Designing a minibinder against a cyclophilin TM1367-like domain

How can a small protein cover a surface where oily and charged side chains lie close together? Burying the oily ones is favorable, but taking water away from a charge is costly unless it finds a partner. Our target, a cyclophilin TM1367-like domain-containing protein from Euryarchaeota, poses this problem across its strands and loops.

Target sequence: MRRRRRSPSGGGSRSGAARVATEAAENVVSITLDEAAAPRSVTIFREVTGLKHHAVGKMPLVFRFEDVSLFKPKIGKGVGIIPENTPTGEVPAFTLAMTNDSRRGAGMVGIRETPNAEFGPTAEPLTGTNVIGKVLDAGSLAKMREGTTVYVREVK

Starting minibinder, 79 residues: ERDVTASSNENDLYRFKLGNITLILDYDGKVSIQIDGGEKIPLTDEELEESYREFFPKAKDPNTRSSLKMLLFLVKEDQ

In silico complex, binder last:
């Protein structure tokens, strides 16, 4: 390790407040939730993102590749995500979905920017994913960065 | 057949077929290949990486490409 602190070094002269403001501006998505079609999944989603108690929820973006974004909010132990509103055919672009208990890895949240028929928005088989809503501001997806916290706003 | 195609079944989360070889991640997190539909042959980490480098450039469908990348992600996460 050479003289550590190069010009763009990871902590040197950058303002923490400016960095936080930039991340917030780049990492926000607006969604609708389909409580009528997926009431249990929507309830869980609001709880684990914090939307139940706050105007803006959050979830970590853990995988981003091409048109797929996956998030892994913390799900409490013993919380079941039964199959609910699973797709029966092609899923429209910008569908918001959550993986269910028919498979390992339940509780991931996915968004895909293209229509898909073989795998759901969570890049999982259609039977393993619950459609819970839609993304309204597709442009924000392009700005998201893997490994960051993404903020979510529900539009009612 | 000349492309990588993707599917799944009750035992396998991902199946990626390229010619007579199928790269598999099962629901227990085990990675293997099948040759001509034969028995599953477990892969080491090095063999997985080699298979990925052969499969990924031949995956033309965006959903297949994303799912193949997801296979690597899930293996590294160690569920």
């Amino acid at each position: 390790m050479r003289r550590r602190r190069r010009s763009p070094s990871g902590g040197g002269s950058r303002s923490g407040a400016a960095r936080v403001a930039t991340e917030a501006a780049e990492n926000v998505v607006s969604i609708t939730l389909d409580e009528a079609a997926a009431p249990r999944s929507v309830t869980i989603f609001r709880e684990v993102t914090g939307l139940k108690h706050h105007a803006v929820g959050k979830m970590p973006l853990v995988f981003r590749f091409e048109d797929v974004s996956l998030f892994k909010p913390k799900i409490g132990k013993g919380v079941g995500i039964i199959p609910e509103n699973t797709p029966t055919g092609e899923v429209p672009a910008f569908t918001l979905a959550m993986t269910n208990d028919s498979r390992r890895g339940a509780g991931m949240v996915g968004i895909r920017e293209t229509p898909n028929a073989e795998f759901g928005p969570t890049a999982e088989p259609l039977t393993g994913t619950n459609v819970i809503g839609k993304v309204l501001d597709a442009g924000s997806l392009a700005k998201m960065r893997e490994g960051t916290t993404v903020y979510v706003r529900e539009v009612k | 057949e000349r492309d990588v195609t993707a599917s799944s079944n009750e035992n396998d989360l991902y199946r990626f077929k390229l010619g007579n070889i199928t790269l598999i991640l099962d629901y227990d997190g085990k990675v293997s290949i099948q040759i001509d539909g034969g028995e599953k042959i477990p892969l080491t980490d090095e063999e997985l990486e080699e298979s990925y480098r052969e499969f990924f450039p031949k995956a033309k469908d965006p959903n297949t490409r994303s799912s193949l990348k997801m296979l690597l992600f899930l293996v590294k996460e160690d569920q």

All structures and effects described here come from computation, and none has been measured in an experiment. Each mutant is built from and compared with the parent sequence, the best design so far. Target residues are always marked as such; all others belong to the binder.

1. What happens when Ala6 to Pro, in the first strand, is combined with Phe73 to Val, in the second helix? Result: Predicted affinity is lower, so the starting design remains the parent sequence. Neither design can be placed reliably on the target, and contacts cannot explain the difference.

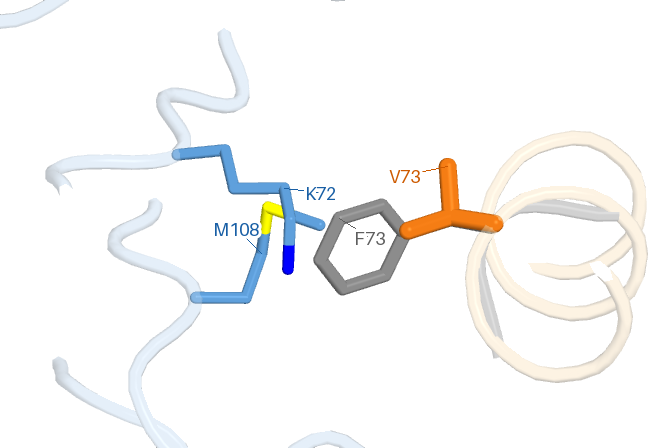
Phe73 to Val near target Lys72 and Met108, with the parent overlaid on the mutant's pose (old side chain gray, new orange, target residues blue). Dashes in these pictures mark polar contacts in a single prediction; only those that persist from model to model count as bonds in the text.

2. What follows from Ile33 to Lys, in the fourth strand, with Ser66 to Ile and Ser67 to Ala, in the second helix? Result: Predicted affinity is much higher, and all three substitutions enter the parent sequence. A credible binding arrangement appears, with Ile66 against target Phe65, Glu66 and Val68. Lys33 and Ala67 make no consistent contact. Trading a small hydroxyl side chain for a branched hydrocarbon plausibly anchors the helix, though its effect is not isolated.

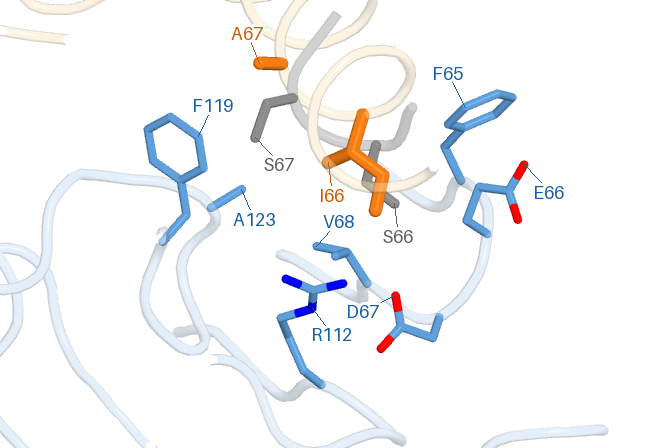
Ser66 to Ile and Ser67 to Ala, with target Phe65, Glu66, Val68 and Arg112.

3. How does the binder respond to Leu13 to Arg in the second strand, Phe56 to Tyr in the first helix, and Phe73 to Val? Result: The mutant has much lower predicted affinity and is dropped. In the parent, Leu13 meets target Pro125, Phe56 meets target Phe65, and Phe73 covers target Val62, Phe63 and Met108. Adding polarity and removing bulk probably undermines these nonpolar contacts, and no dependable placement remains.

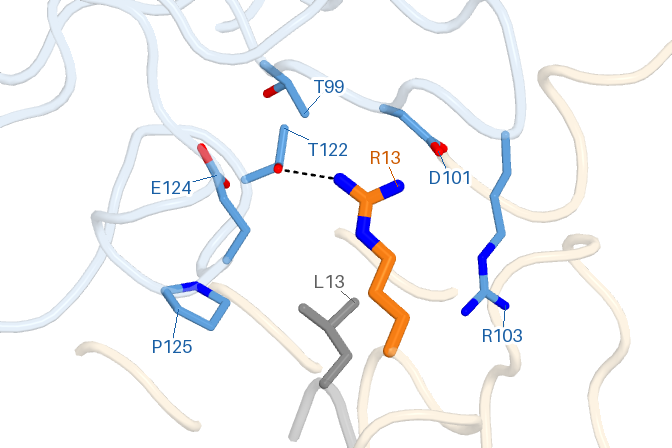
Leu13 to Arg, with target Arg103, Glu124 and Pro125.

4. What if loop residue Ser8, Ile66 and Phe73 all change to Met? Result: Predicted affinity falls far lower, and the parent stays. Ser8 only grazes target Pro125, but Ile66 and Phe73 rest on the target's hydrophobic strands. The mutant cannot be positioned with confidence. Since methionine is also nonpolar, shape and rigidity may matter as well as oiliness.

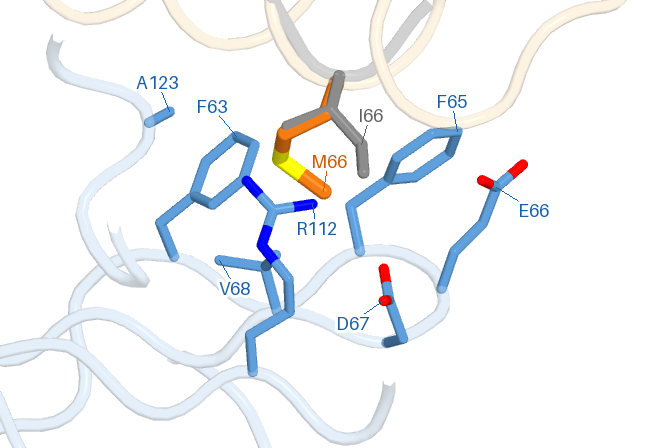
Ile66 to Met, with target Phe63, Phe65, Glu66 and Val68.

5. What comes of Asp61 to Asn, in a loop, with Lys69 to Phe and Phe73 to Tyr, in the second helix? Result: Much lower predicted affinity rules this mutant out. Asn61 removes a negative charge near target Glu118, but the binder shifts. Position 69 trades target Phe65 for Val62 and Leu70, while Tyr73 leaves target Val62 and Phe63 and reaches Lys72. Phe56 and Ile66 both lose target Phe65, and the arrival of Pro62 and Arg65 there apparently does not compensate.

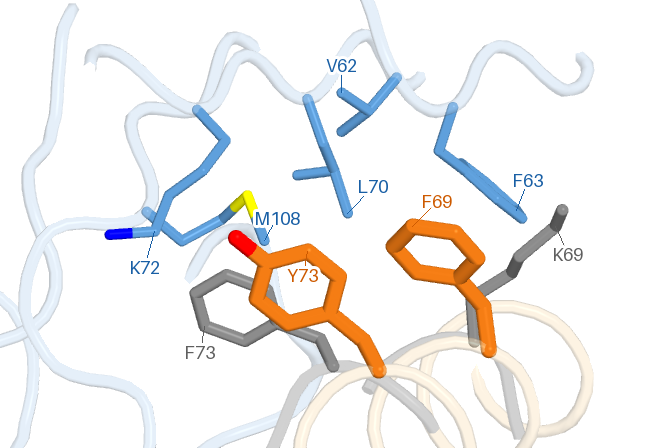
Phe73 to Tyr and Lys69 to Phe near target Val62, Phe63, Leu70, Lys72 and Met108, with the parent overlaid on the mutant's pose.

6. What is the effect of Tyr14 to Lys, in the second strand, with Phe73 to Leu? Result: Predicted affinity is far lower, and neither is kept. Tyr14 lies against target Phe119 and hydrogen-bonds to the backbone of target Ala123, whereas Lys14 merely brushes that phenylalanine. Leu73 keeps target Phe63 but loses Val62 and Met108. A new contact between Met70 and target Thr122 seems a poor exchange for the rings.

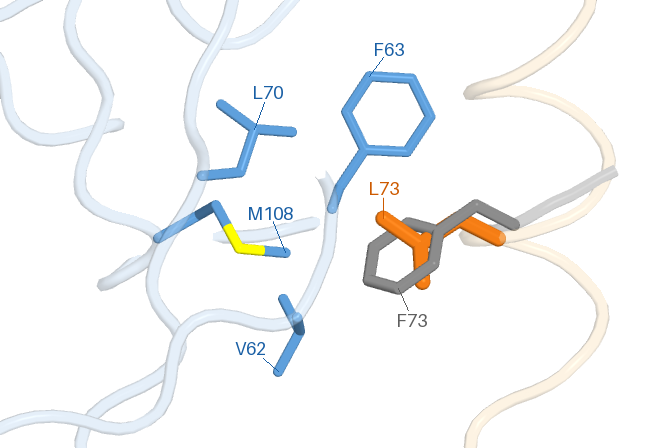
Phe73 to Leu, with target Val62, Phe63, Leu70 and Met108.

7. How does the second helix take Arg65 to Met, Ile66 to Val and Phe73 to Leu? Result: The set is discarded, with much lower predicted affinity. Methionine cannot reproduce the salt bridge from Arg65 to target Glu66, and the other substitutions shrink side chains that cover the target's strands. Any of these could explain why the binder has no reliable placement.

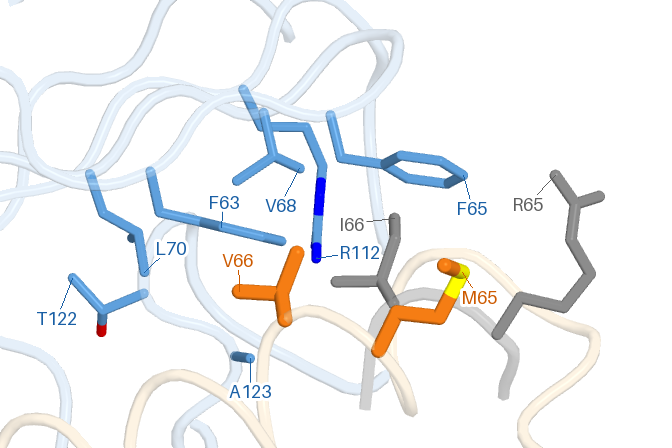
Ile66 to Val and Arg65 to Met, with target Phe63, Phe65 and Val68.

8. What about Asn63 to His, Met70 to Ser and Phe73 to Leu, along the same helix? Result: Predicted affinity is far lower, leaving the parent unchanged. There, Asn63 hydrogen-bonds to target Arg112 and Asn116, and Met70 touches target Phe63 and Leu70. The mutant's position is uncertain. Serine is probably too short and polar to replace methionine, although the other substitutions may contribute.

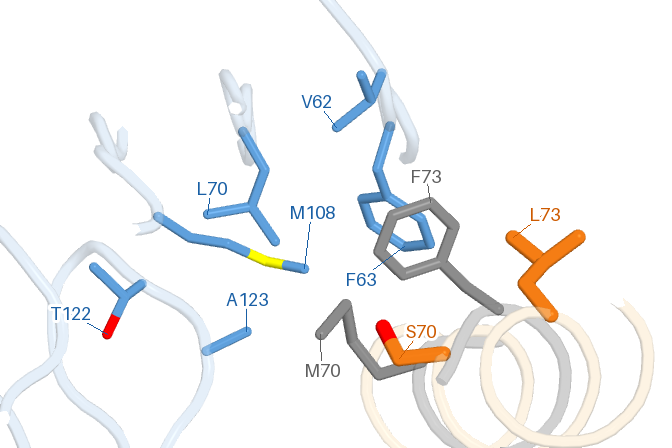
Phe73 to Leu and Met70 to Ser, overlaid on the parent's pose, with target Val62, Phe63, Leu70 and Met108.

9. What do Arg2 to Lys, in a loop, and Tyr52 to His, in the first helix, do together? Result: Predicted affinity is higher, and both join the parent sequence. Neither position touches the target consistently before or after, so the contacts do not explain the gain.

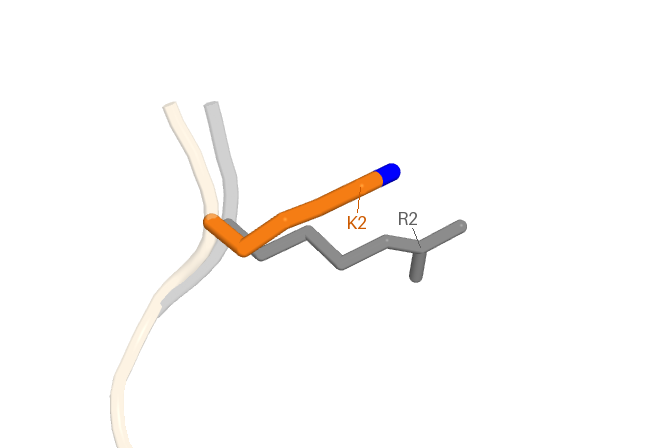
Arg2 to Lys, with no target residue near enough to draw.

10. How do Ile66 to Val, Lys69 to Arg and Phe73 to Trp compare with the parent? Result: They give lower predicted affinity and are not retained. Arg69 and Trp73 preserve the old contacts, and Trp73 adds a hydrogen bond to the backbone of target Val62. However, Val66 reaches only target Val68, giving up Phe65 and Glu66, and Met70 loses target Ala123. The lost packing may outweigh the new bond.

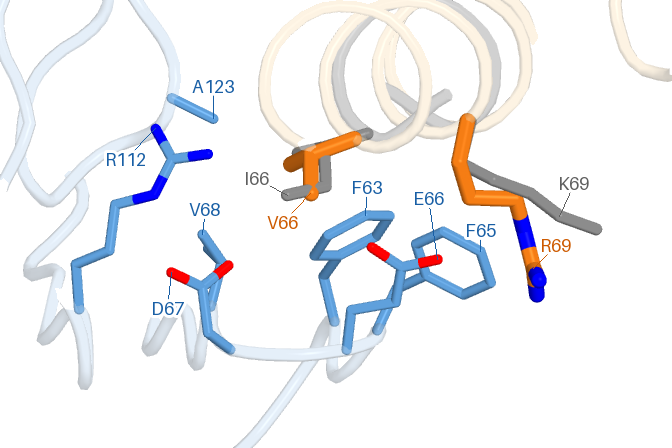
Ile66 to Val and Lys69 to Arg, with target Phe63, Phe65, Glu66 and Val68.

11. What happens with Leu13 to Lys and Phe56 to Leu? Result: Predicted affinity is much lower, so the parent stands. Leu13 nestles against target Arg103, Glu124 and Pro125; Lys13 keeps only the glutamate, with which it forms a salt bridge. Leu56 no longer holds target Phe65. The new charge pair apparently cannot repay the loss of nonpolar contact.

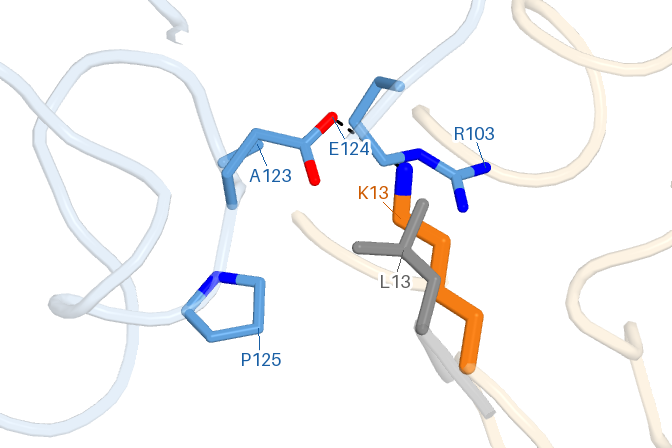
Leu13 to Lys, with target Arg103, Ala123, Glu124 and Pro125.

12. Where do Ser8 to Val, Tyr14 to Trp and Met70 to Tyr lead? Result: This mutant is set aside with far lower predicted affinity. Val8 settles against target Pro125, Trp14 keeps the backbone hydrogen bond, and Asn63 gains target Glu118 and Phe119. Tyr70 exchanges target Phe63 for Thr122. That exchange may be costly, but the contacts do not readily explain so large a drop.

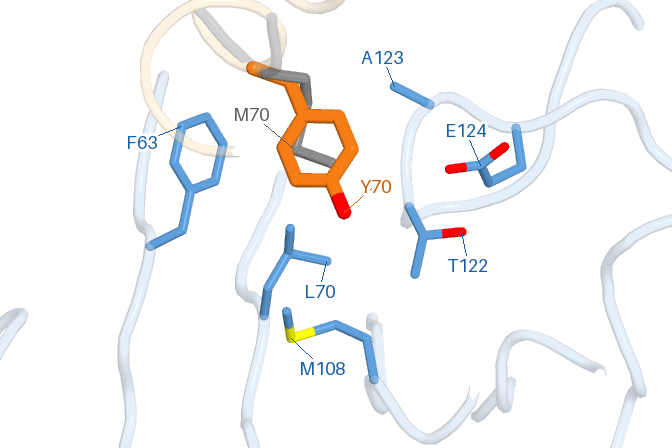
Met70 to Tyr, with target Phe63, Leu70, Thr122 and Ala123.

13. What if Phe56 to Tyr accompanies Arg65 to Asn and Leu74 to Asp in the second helix? Result: Predicted affinity is much lower, and none carries forward. The complex becomes poorly defined. Asn65 lacks the charge that pairs with target Glu66, and Tyr56 adds a hydroxyl where the parent meets target Phe65. Leu74 skims target Arg103, Met108 and Glu124, so an aspartate there might repel the glutamate.

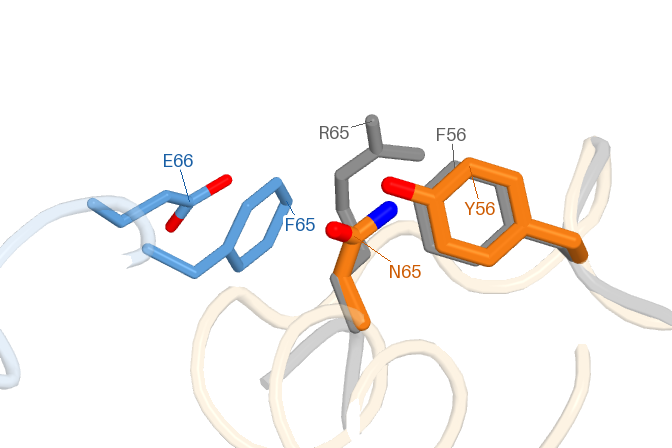
Arg65 to Asn and Phe56 to Tyr, overlaid on the parent's pose, with target Phe65 and Glu66.

14. How does the binder fare with Lys69 to Phe and Leu74 to Phe? Result: Far lower predicted affinity leaves the parent in place. Lys69 lies along target Phe63 and Phe65, probably using its flexible hydrocarbon stem, while Leu74 makes only glancing contact. Rigid rings may fit poorly here, but the mutant yields no trustworthy arrangement to inspect.

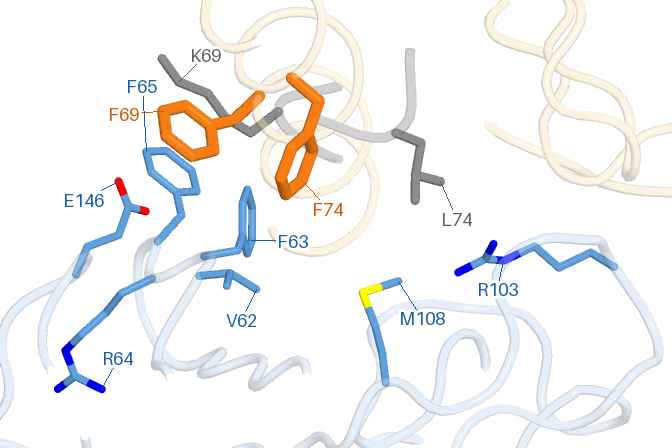
Lys69 to Phe and Leu74 to Phe, overlaid on the parent's pose, with target Phe63, Phe65, Arg103 and Met108.

15. What follows from Phe56 to Trp, Asn63 to Leu and Phe73 to Tyr? Result: Predicted affinity is much lower, and the mutant is dropped. Trp56 still meets target Phe65. Leu63 rests against target Glu118 and Phe119 but forfeits the hydrogen bond to target Arg112, and Tyr73 loses target Met108. Either loss could contribute.

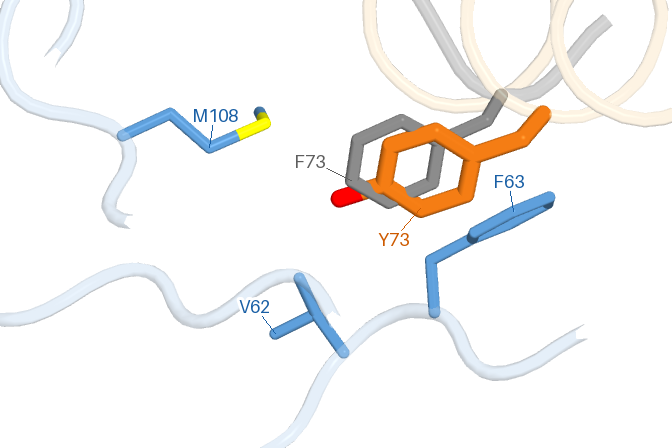
Phe73 to Tyr, with target Val62, Phe63 and Met108.

16. What is the effect of Tyr27 to Arg, in a loop, with Ile66 to Asn and Phe73 to Leu? Result: The combination has far lower predicted affinity and is not kept. No clear binding arrangement survives. Tyr27 leans on target Arg103, where another arginine risks repulsion. Asn66 puts a polar amide at the position facing target Phe65 and Val68, and Leu73 offers less surface than the ring.

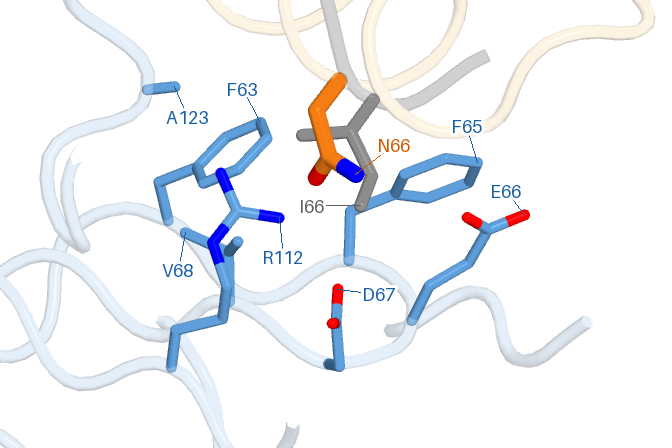
Ile66 to Asn, with target Phe63, Phe65, Glu66 and Val68.

17. What comes of Tyr27 to Leu with Asn63 to Asp? Result: Predicted affinity is higher, and both are adopted. Leu27 keeps the contact with target Arg103, and its backbone now hydrogen-bonds to that of target Arg104. Asp63 turns the hydrogen bond with target Arg112 into a salt bridge. Met70 also gains target Glu124, and Glu77 gains target Met108. Charge pairing and a closer loop fit may both help, but their shares cannot be separated.

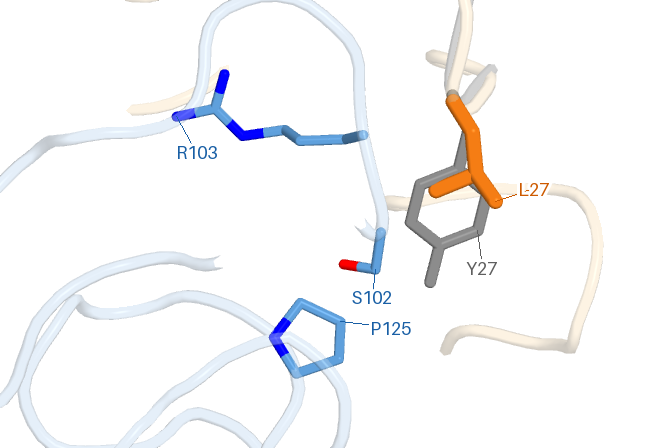
Tyr27 to Leu, with target Ser102, Arg103 and Pro125.

This last mutant is the best design overall, with a confidently modelled interface and much higher predicted affinity than the start. It carries Arg2 to Lys, Tyr27 to Leu, Ile33 to Lys, Tyr52 to His, Asn63 to Asp, Ser66 to Ile and Ser67 to Ala.

Final sequence: EKDVTASSNENDLYRFKLGNITLILDLDGKVSKQIDGGEKIPLTDEELEESHREFFPKAKDPDTRIALKMLLFLVKEDQ

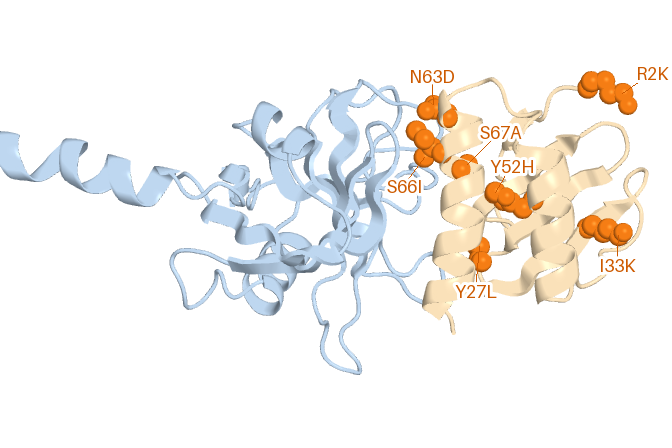
The whole final complex, with the target pale blue, the binder pale orange and side chains that differ from the start as orange spheres.

What does this target want from a binder? The predictions favor a helix that lays well-fitted nonpolar groups across its strands: branched Ile66 on target Phe65 and Val68, flexible Met70 on target Phe63 and Leu70, and aromatic Phe73 on target Val62, Phe63 and Met108, with the long side chain of Lys69 alongside. Around this core they favor opposite charges, pairing Asp63 with target Arg112, Arg65 with target Glu66, and Asp78 with target Arg104.

Against the target's loops, the favored design places nonpolar Leu13 by target Arg103 and Pro125, aromatic Tyr14 on target Phe119, and Leu27 by target Arg103. Hydrogen bonds to the backbone of target Ala123 and Arg104 complete the fit.

The predictions argue against smaller or polar residues at 66 and 70, rings at 69 and 70, positive charges at 13 and 14, and loss of the charge at 65. Every mutant that replaces Phe56 or Phe73 also has lower predicted affinity. Because substitutions always come in groups, these preferences are inferences, but together they favor preserving the hydrophobic fit and adding polar partners only where that fit survives.